# Mutating a Nanobody Against an Endospore Appendage Protein

The target is an endospore appendages core domain-containing protein from Paenibacillus.

Target sequence: MPCLCNNRGSFNDDICGTFMITAGNSLTVYAIDTSAPAIPPLPISGSVSVKASGGGHVDVTIRNSVGASIDTFTVPTGSTFTRTYGDIGFVALLNNTSSASGEYGLSLHY

Starting nanobody, numbered sequentially along the chain: QVQLVESGGGSVQPGESLRLSCQASGRISDFLTVAWYRQAPGKQRELVARIFDSGKTYYGDSAWGRFTISRDNTRNTVYLQMTSLNVEDTAVYYCNGIPESDRPGEVSRSYWGRGTQVTVSS

The predicted pose of the binder on its target:
């Protein structure tokens, strides 16, 4: 399902796409720059939605704006999971043992 | 350049314990996941244990209840603690890791160490 990007009705950013992950690889779908230690990054809240459409499951890894891991969850094939976080800085999709395909969407609030 | 180096292999008797170490050339905390695999002669490589950067773990069927994977970011190392070893655990043990990439749209590939031999014999 295509997601709606460039929503002008709010000051949110929507990031969306499809993915195909080869086994043993990861795909980064969102990242902010956490390399500015003298000025802490502002937290960005939002939701992460991942649909696993084909192949194997999808493992989703979430890190916050200072690079700390805050969640890992698994989306079984045929499912769509959505998680909401108060501070999102990084999202990656992976499957270590098989290929996987599907769709992802992020709704971010500044 | 990403490098993973295994150590701690050796020869032990059945029932003994062994701890394997996997050390990264960069920061181990930059890996999204690190796993131990093993391959015995004539067999396919199989997953033993996996740890994610969140600390979440997963174990293969052969390791359940006997092996523990852990990560120590200050020592830059992922460990595999193996207990109650038997002759079927004889294999080359490989460390595998998928590093993060901070560029959206970029694919990060997994990396393999060269392996460490574990031999269990009486």
């Amino acid at each position: 399902m295509p997601c709606l990007c460039n929503n002008r009705g709010s000051f949110n950013d929507d990031i969306c796409g499809t993915f195909m992950i080869t086994a043993g690889n990861s795909l980064t779908v969102y990242a902010i720059d956490t390399s500015a230690p003298a000025i802490p990054p502002l937290p960005i809240s939002g939701s992460v939605s991942v649909k696993a459409s084909g192949g194997g499951h999808v493992d989703v890894t979430i890190r916050n704006s200072v690079g700390a891991s805050i969640d890992t969850f698994t989306v079984p094939t045929g499912s769509t999971f959505t998680r909401t976080y108060g501070d999102i800085g990084f999202v990656a999709l992976l499957n270590n043992t098989s290929s996987a395909s599907g769709e992802y969407g992020l709704s971010l609030h500044y | 350049q990403v490098q993973l180096v295994e150590s701690g292999g050796g020869s032990v008797q059945p029932g003994e314990s062994l701890r394997l170490s996997c050390q990264a050339s960069g920061r181990i905390s930059d890996f999204l996941t690190v796993a131990w695999y093993r391959q015995a002669p004539g067999k396919q490589r199989e997953l033993v244990a996996r740890i994610f950067d969140s600390g979440k773990t997963y174990y293969g069927d052969s390791a359940w209840g006997r092996f523990t994977i852990s990560r120590d970011n200050t020592r830059n190392t992922v460990y595999l603690q193996m207990t109650s070893l038997n002759v079927e655990d004889t294999a080359v043990y490989y460390c595998n890791g998928i590093p993060e990439s901070d560029r959206p749209g970029e694919v990060s590939r997994s990396y393999w160490g060269r392996g460490t031999q574990v031999t269990v014999s009486s």

Every structure and every binding effect described here is computed, and none has been measured.

## S29N + E100F + E106D + V107T

The starting design is the first baseline. In CDR1, S29 makes a backbone H-bond to the target's R63. In CDR3, E100 forms a salt bridge with that same R63, E106 pairs backbone to backbone with the target's T28, and V107 packs against the target's N25. What happens when all four change, and E100 gives up its charge for an aromatic ring?

Prediction: the mutant is predicted to stabilize the complex, and it becomes the new baseline. F100 now packs on the target's R63 and F90. N29, D106 and T107 keep the contacts of the residues they replace, while P104 loses its packing on the target's Y30. A likely contributor is the aromatic ring of F100 meeting the aromatic F90, though the four mutations are not separated.

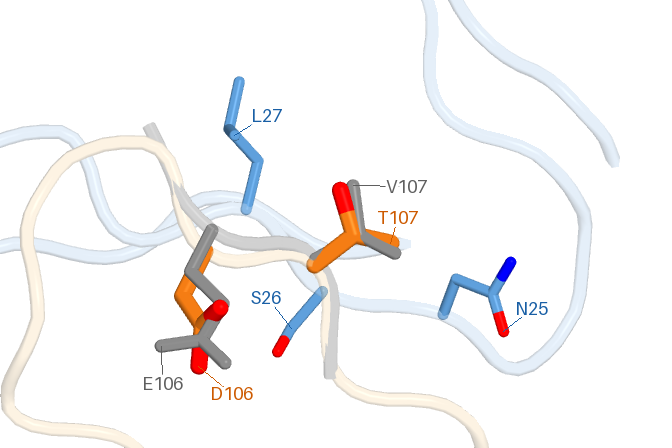
Close-up of E106D and V107T, with the old side chains gray, the new ones orange and the target's N25, S26 and L27 blue. These views use one predicted model apiece and draw its polar contacts as dashes; a bond that most other predictions lack is treated as absent in the text.

## L32K + F52A

L32 in CDR1 packs on the target's F90 and L94. F52 in CDR2 packs on the target's D59, T61 and T72. Can the baseline swap one greasy side chain for a charged one, and trim the other almost to nothing?

Prediction: these two mutations are predicted to destabilize the complex strongly, so the baseline stays. K32 ends up close to the target's R63, and A52 has only a glancing contact with the target's S69. The binder also shifts in its modelled position, and N29 loses its H-bond to R63. Two positive charges side by side, plus the loss of a large ring, probably both hurt.

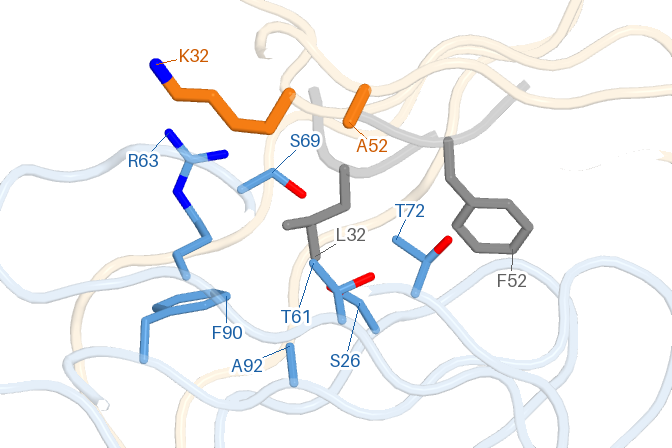
Close-up of L32K and F52A, with the target's S26, T61, R63, S69, T72, F90 and A92.

## N29R + I98V + F100R

Here N29 makes its backbone H-bond to the target's R63, and F100 packs on R63 and F90. Between them in the list is I98 of CDR3, which packs on the target's G24, N25, S26 and N96. How does this surface receive two new arginines and a slightly smaller residue at 98?

Prediction: a large loss; the mutant is predicted to destabilize the complex, and the baseline is unchanged. The model cannot settle on a placement for the binder, so there are no new contacts to interpret. One plausible reason is charge, since both arginines replace residues that touch the target's own arginine, R63.

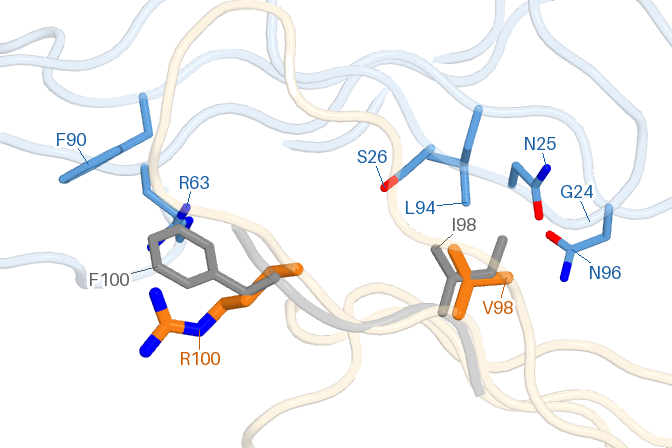
Close-up of I98V and F100R, with the target's G24, N25, S26, R63, F90, L94 and N96.

## D53K + Y58S + D102N + T107W

D53 in CDR2 forms a salt bridge with the target's R63, and also H-bonds to and packs on the target's S69. Nearby in sequence, Y58 H-bonds to the target's T74. In CDR3, D102 grazes the target's A31 and T34, and T107 packs on N25. What becomes of the complex if D53 reverses its charge while the other three change too?

Prediction: the complex is predicted to be strongly destabilized, and the baseline holds. No reliable placement emerges, so the new side chains cannot be assigned contacts. The charge reversal is a reasonable suspect, because K53 would repel R63 where D53 attracts it, but the other mutations may share the blame.

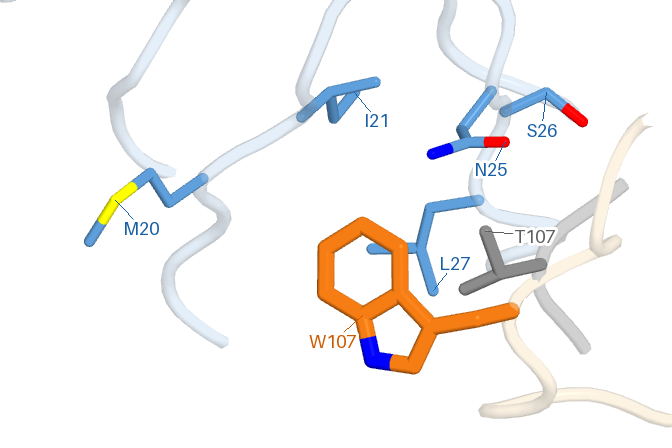
Close-up of T107W, with the target's M20, I21, N25, S26 and L27.

## R50K + F52L + D53S + F100Y

These replacements look milder. R50 packs on the target's N96, F52 on D59, T61 and T72, and F100 on R63 and F90. D53 holds its salt bridge with R63 and its contacts with S69. Is a set of fairly similar side chains close enough?

Prediction: no, the mutant is predicted to destabilize the complex by a wide margin, and the baseline remains. The modelled position is again too uncertain to read contacts from. Serine at 53 carries no charge to pair with R63, which may matter here, but nothing isolates it from the other three mutations.

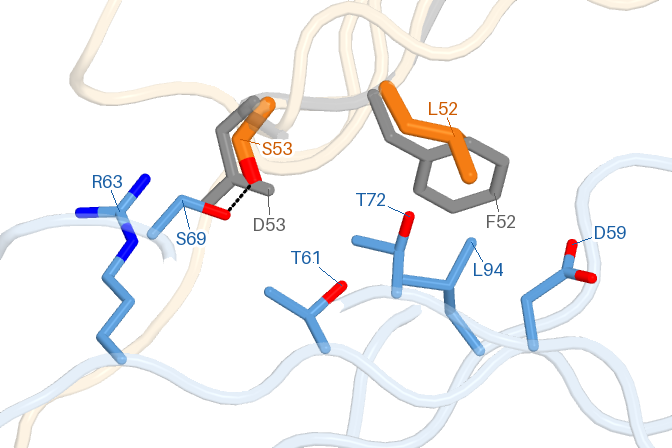
Close-up of D53S and F52L, with the target's D59, T61, R63, S69, T72 and L94.

## F52H + R103E + D106N + S108K

F52 packs on the target's D59, T61 and T72. R103 only brushes the target's T28, while D106 pairs with T28 backbone to backbone, and S108 does the same with the target's S26. Which way does the balance tip when all four are replaced?

Prediction: neither way; the mutant is predicted to leave the stability of the complex about the same, and the baseline is kept. H52 still packs on D59 and T72, E103 still brushes T28, and K108 keeps the backbone pairing with S26. N106 loses its H-bond, and the binder's N96 loses one to the target's N96. In exchange, T33 and Y37 gain H-bonds to the target's N96, and L47 packs on T97. These gains and losses may roughly cancel.

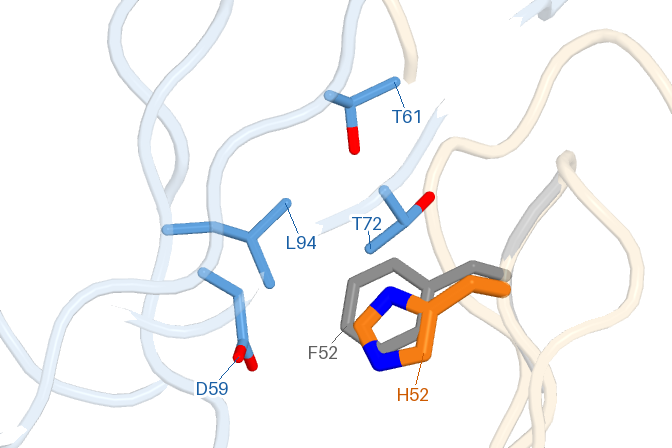
Close-up of F52H, with the target's D59, T61, T72 and L94.

## R50Q + F52L + D106E + S110L

R50 packs on the target's N96, F52 on D59, T61 and T72, and D106 pairs with the backbone of T28. S110, late in CDR3, makes two kinds of H-bond to the target's G24: backbone to backbone, and side chain to backbone. What if 110 turns greasy while 52 loses its ring?

Prediction: the mutant is predicted to destabilize the complex strongly, leaving the baseline in place. Q50 and E106 keep their predecessors' contacts. L52, however, packs only on T72, and L110 keeps the backbone pairing with G24 but not the side-chain H-bond. Leucine has no polar group with which to replace that H-bond, which is one likely cost among several changes.

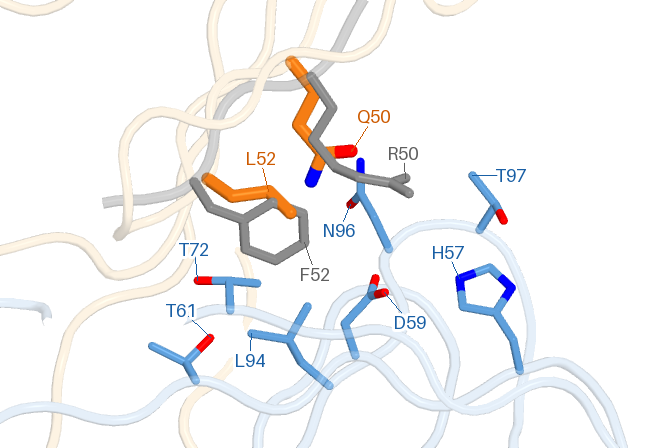
Close-up of F52L and R50Q, with the target's H57, D59, T61, T72, L94, N96 and T97.

## K56H + F100E + D106A

K56 of CDR2 packs on the target's T72, F100 packs on R63 and F90, and D106 pairs with the backbone of T28. The mutation at 100 brings back the glutamate of the starting design. Does the complex tolerate that alongside H56 and A106?

Prediction: it is predicted to be destabilized, and by a lot, so the baseline does not move. The binder has no dependable placement in the model. Losing the aromatic ring beside F90 could contribute, but the contacts cannot show which mutation matters most.

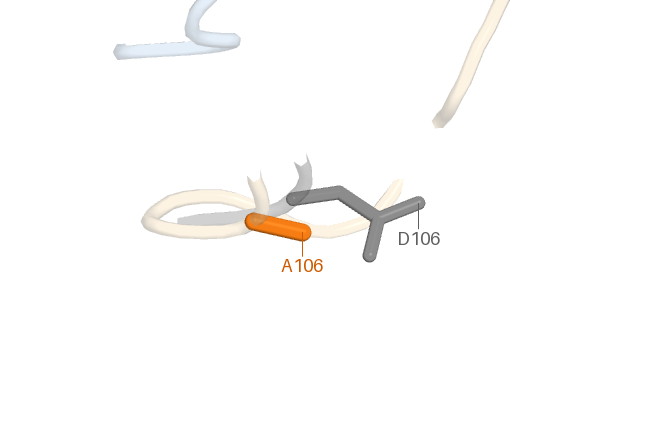
Close-up of D106A, where no target residue is close enough to be drawn.

## T33N + D106E

T33 in CDR1 merely grazes the target's L94 and N96. D106 pairs backbone to backbone with T28. What does a larger, amide-bearing side chain do at 33, with an acid one carbon longer at 106?

Prediction: together they are predicted to stabilize the complex, and this mutant becomes the baseline. N33 now H-bonds to the target's N96, as does R50, while E106 keeps the pairing with T28. The binder's own N96 loses its H-bond to the target's N96, and I98 loses its packing on N25. The polar amide of N33 probably suits the polar N96, though D106E may also play a part.

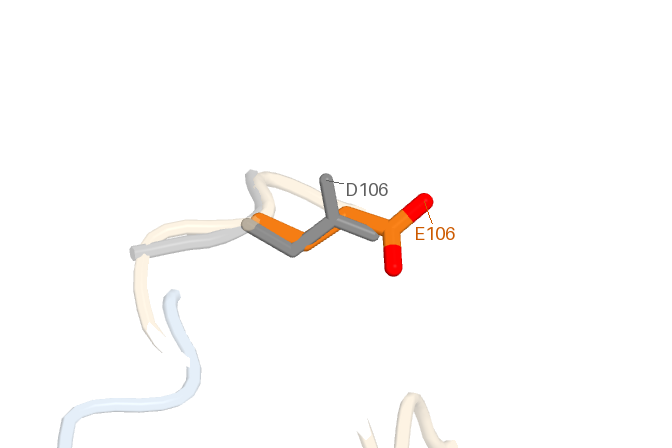
Close-up of D106E, where no target residue is close enough to be drawn.

## N33I + F100E + E106D

N33 H-bonds to the target's N96, F100 packs on R63 and F90, and E106 pairs with the backbone of T28. Could a greasy residue at 33 and a salt bridge from 100 serve the baseline better?

Prediction: the mutant is predicted to be strongly destabilizing, and the baseline stands. E100 does form its salt bridge with R63 and still packs on F90, and D106 keeps the pairing with T28. I33 packs on L94 and N96 but cannot H-bond through its side chain. Elsewhere, F52 loses L94 and K56 loses T72, while R50 trades its packing on N96 for a salt bridge with D59. New salt bridges evidently do not guarantee a better prediction; the lost polar group at 33 may be part of the cost.

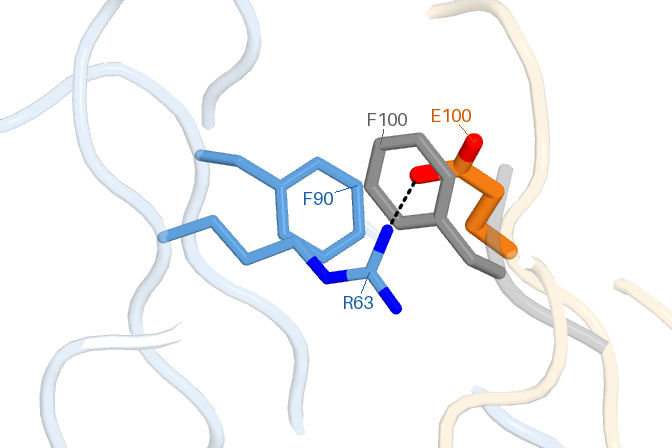
Close-up of F100E, with the target's R63 and F90.

## F52M + R103G + G105Y

In this baseline F52 packs on the target's D59, T61, T72 and L94. R103 brushes T28, and G105 pairs backbone to backbone with T28. Can methionine, flexible and greasy, stand in for the ring while tyrosine takes the place of glycine?

Prediction: the combination is predicted to destabilize the complex severely, and the baseline is retained. The model offers no trustworthy arrangement to inspect. A likely difficulty is size: glycine has no side chain, and tyrosine puts a bulky one where the backbone sits against the target.

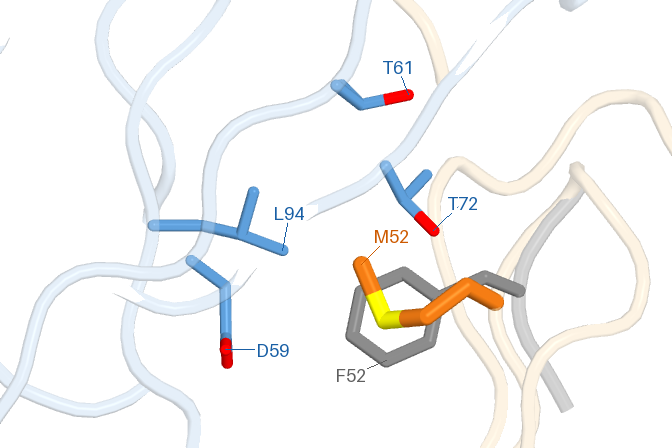
Close-up of F52M, with the target's D59, T61, T72 and L94.

## I98L + G105P + R109P

I98 packs on the target's G24, S26 and N96, G105 pairs with the backbone of T28, and R109 lightly touches G24 and N25. What do two prolines do to this stretch of CDR3?

Prediction: the mutant is predicted to destabilize the complex, plainly though not drastically, and the baseline carries on. L98 packs on N25, S26 and L94 instead, and P109 keeps its light touch. P105 loses the H-bond to T28, even as neighboring P104 gains packing on T28, V29 and Y30. Proline lacks the backbone N-H of other residues, so its poorer H-bonding is a plausible reason.

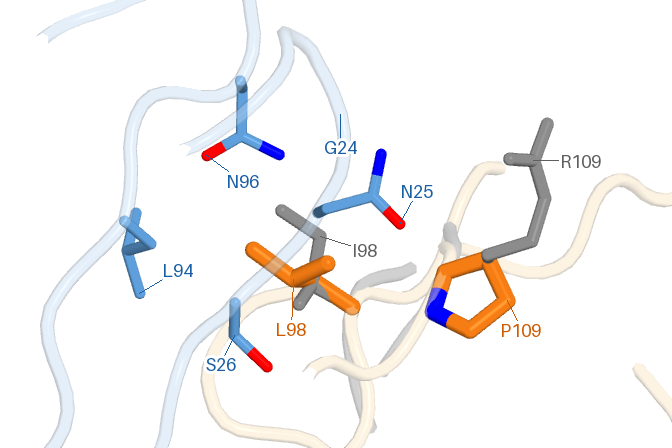
Close-up of I98L and R109P, with the target's G24, N25, S26, L94 and N96.

## F52H + S110Y

F52 packs on the target's D59, T61, T72 and L94, and S110 makes its paired H-bonds to G24. How do histidine at 52 and a large ring at 110 fare?

Prediction: a strong destabilization of the complex is predicted, so the baseline persists. H52 packs only on T72. Y110 keeps the backbone pairing and packing with G24 but loses the side-chain H-bond, and R50 loses its H-bond to N96. Histidine at 52 came without a penalty in an earlier combination, so it need not be the culprit; the bulk of Y110 may weigh more.

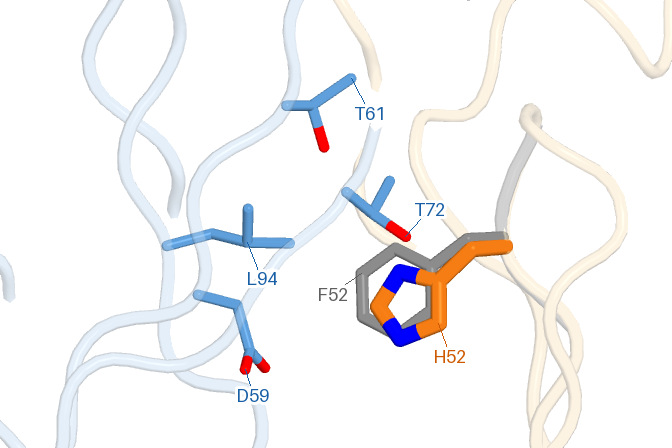
Close-up of F52H, with the target's D59, T61, T72 and L94.

## S54Y + I98V + E106N

S54 in CDR2 makes a backbone H-bond to the target's S69, packs on D71, and H-bonds to T72 through its side chain. I98 packs on G24, S26 and N96, and E106 pairs with T28. Is there room for a tyrosine at 54?

Prediction: the mutant is predicted to destabilize the complex heavily, and the baseline survives. With the binder's placement unresolved, new contacts are unknown. Tyrosine is far bulkier than serine, which may crowd this site, but the three mutations cannot be told apart.

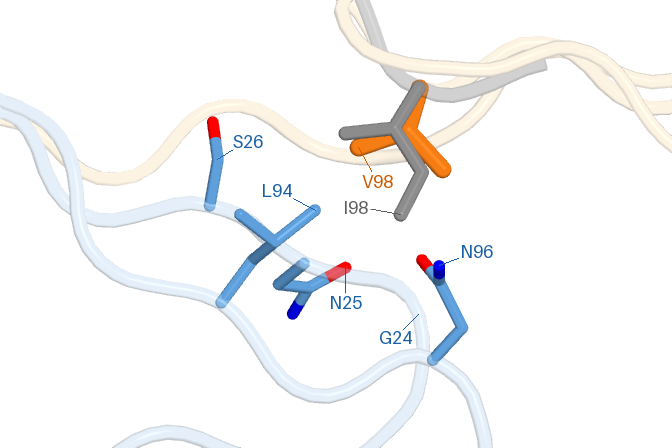
Close-up of I98V, with the target's G24, N25, S26, L94 and N96.

## S54A + T107D

Now 54 shrinks instead. S54 has the same contacts with S69, D71 and T72, and T107 packs on N25. What is the hydroxyl of S54 worth if D107 offers something polar in return?

Prediction: the pair is predicted to destabilize the complex to a clear but moderate degree, and the baseline is kept. D107 does gain an H-bond to N25. A54 still packs on D71 but loses both H-bonds, and E106 loses its pairing with T28. Alanine has no hydroxyl to H-bond with T72, a likely share of the loss.

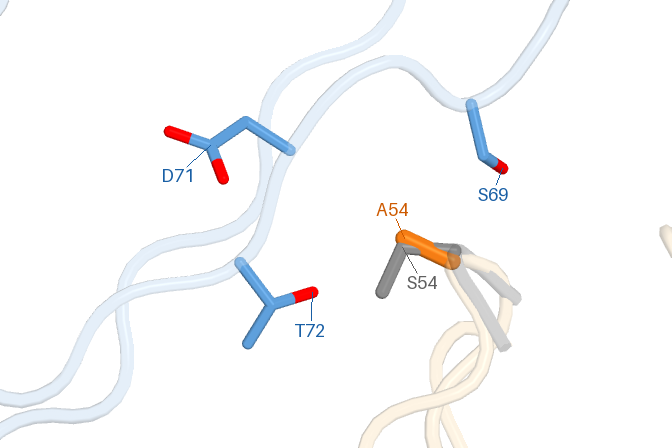
Close-up of S54A, with the target's S69, D71 and T72.

## F52L + Y58H

F52 packs on the target's D59, T61, T72 and L94, and Y58 H-bonds to T74. What does the complex make of a smaller greasy side chain at 52 and a different ring at 58?

Prediction: it is predicted to be strongly destabilized, and the baseline remains. L52 keeps D59 and T72 but loses T61 and L94, and H58 just skims T74. R50 gains a salt bridge with D59 and an H-bond to H57, without rescuing the prediction. The smaller, non-aromatic leucine probably covers less of this patch.

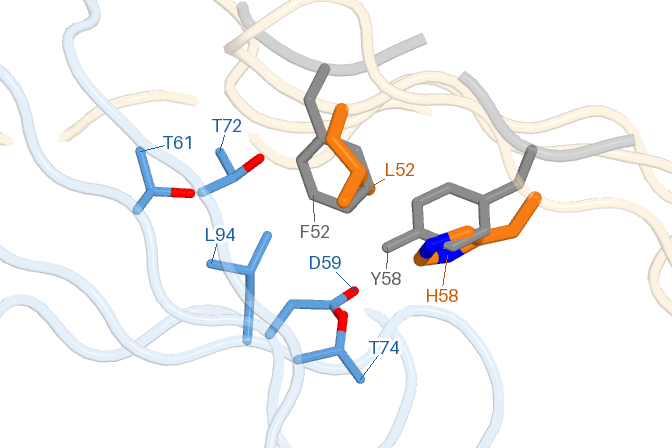
Close-up of F52L and Y58H, with the target's D59, T61, T72, T74 and L94.

## R50L + Y58N + S108N

R50 H-bonds to and packs on the target's N96, Y58 H-bonds to T74, and S108 pairs backbone to backbone with S26. Can the baseline afford to lose a charge at 50 and a ring at 58?

Prediction: it can; the mutant is predicted to stabilize the complex and becomes the baseline. L50 still packs on N96, N108 keeps the pairing with S26, and N58 has no lasting contact with the target. Y37 gains an H-bond to the backbone of N96, and L47 packs on T97. Against that, L32 loses L94 and E106 loses its pairing with T28. The contacts do not clearly explain the gain.

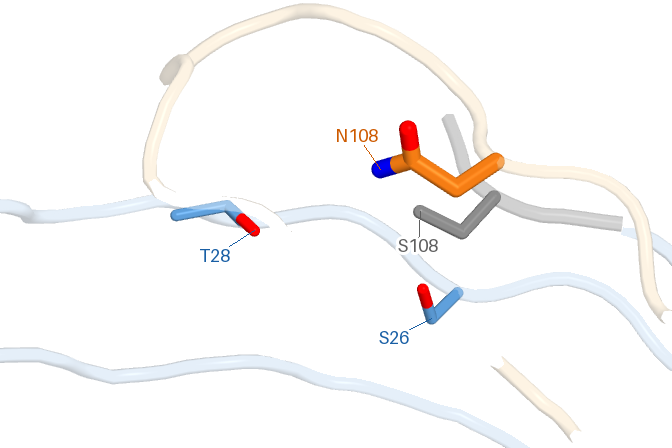
Close-up of S108N, with the target's S26 and T28.

## E106L + N108H

E106 now only skims the target's S26, L27 and T28, while N108 pairs with the backbone of S26. Does it matter which side chains sit here?

Prediction: hardly; the mutant is predicted neither to stabilize nor to destabilize the complex noticeably, and the baseline is unchanged. L106 skims the same three residues and H108 keeps the same pairing. With contacts this similar, a flat result is unsurprising.

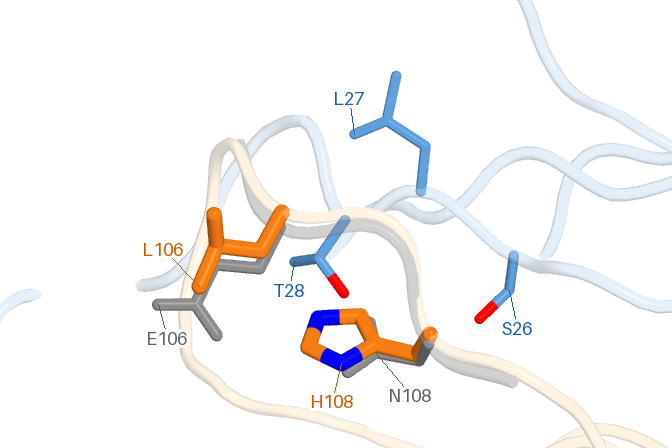
Close-up of N108H and E106L, with the target's S26, L27 and T28.

## What this target wants from a binder

The best design overall is the mutant that brought in R50L, Y58N and S108N. Compared with the starting design, it is predicted to stabilize the complex strongly.

Final sequence: QVQLVESGGGSVQPGESLRLSCQASGRINDFLNVAWYRQAPGKQRELVALIFDSGKTNYGDSAWGRFTISRDNTRNTVYLQMTSLNVEDTAVYYCNGIPFSDRPGETNRSYWGRGTQVTVSS

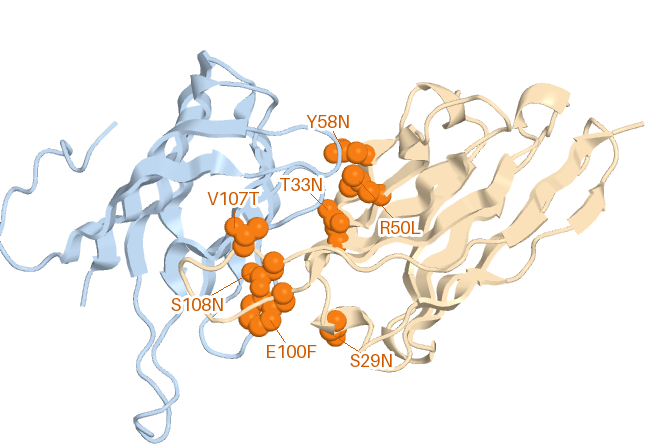
The whole final complex, with the target pale blue, the binder pale orange, and the side chains that differ from the start shown as orange spheres.

Around the target's R63, the predictions favor a negative charge at 53 and an aromatic ring at 100. D53 forms a salt bridge, and F100 packs on both R63 and F90. Positive charge is best avoided here: K32, R29, R100 and K53 all appear in strongly destabilized mutants, though never alone.

Position 52 seems to want a large aromatic side chain against D59, T61, T72 and L94. Alanine, leucine and methionine occur only in strongly destabilized mutants; histidine is neutral in one combination and costly in another. Next to it, the small, polar S54 is favored over alanine or tyrosine.

Near the target's N96, an H-bonding asparagine at 33 and a leucine at 50 belong to the favored combinations. I98 also packs here, and neither valine nor leucine in its place accompanies an improvement.

The end of CDR3 works largely through its backbone. G105 is favored over proline or tyrosine, and S110 over leucine or tyrosine, which both lose its side-chain H-bond to G24. Position 108 is forgiving: serine, asparagine, lysine and histidine all keep the pairing with S26. Position 106 also accepts several side chains.

Most of these mutations were tested in groups, so each preference is a lead to test singly, not a settled rule.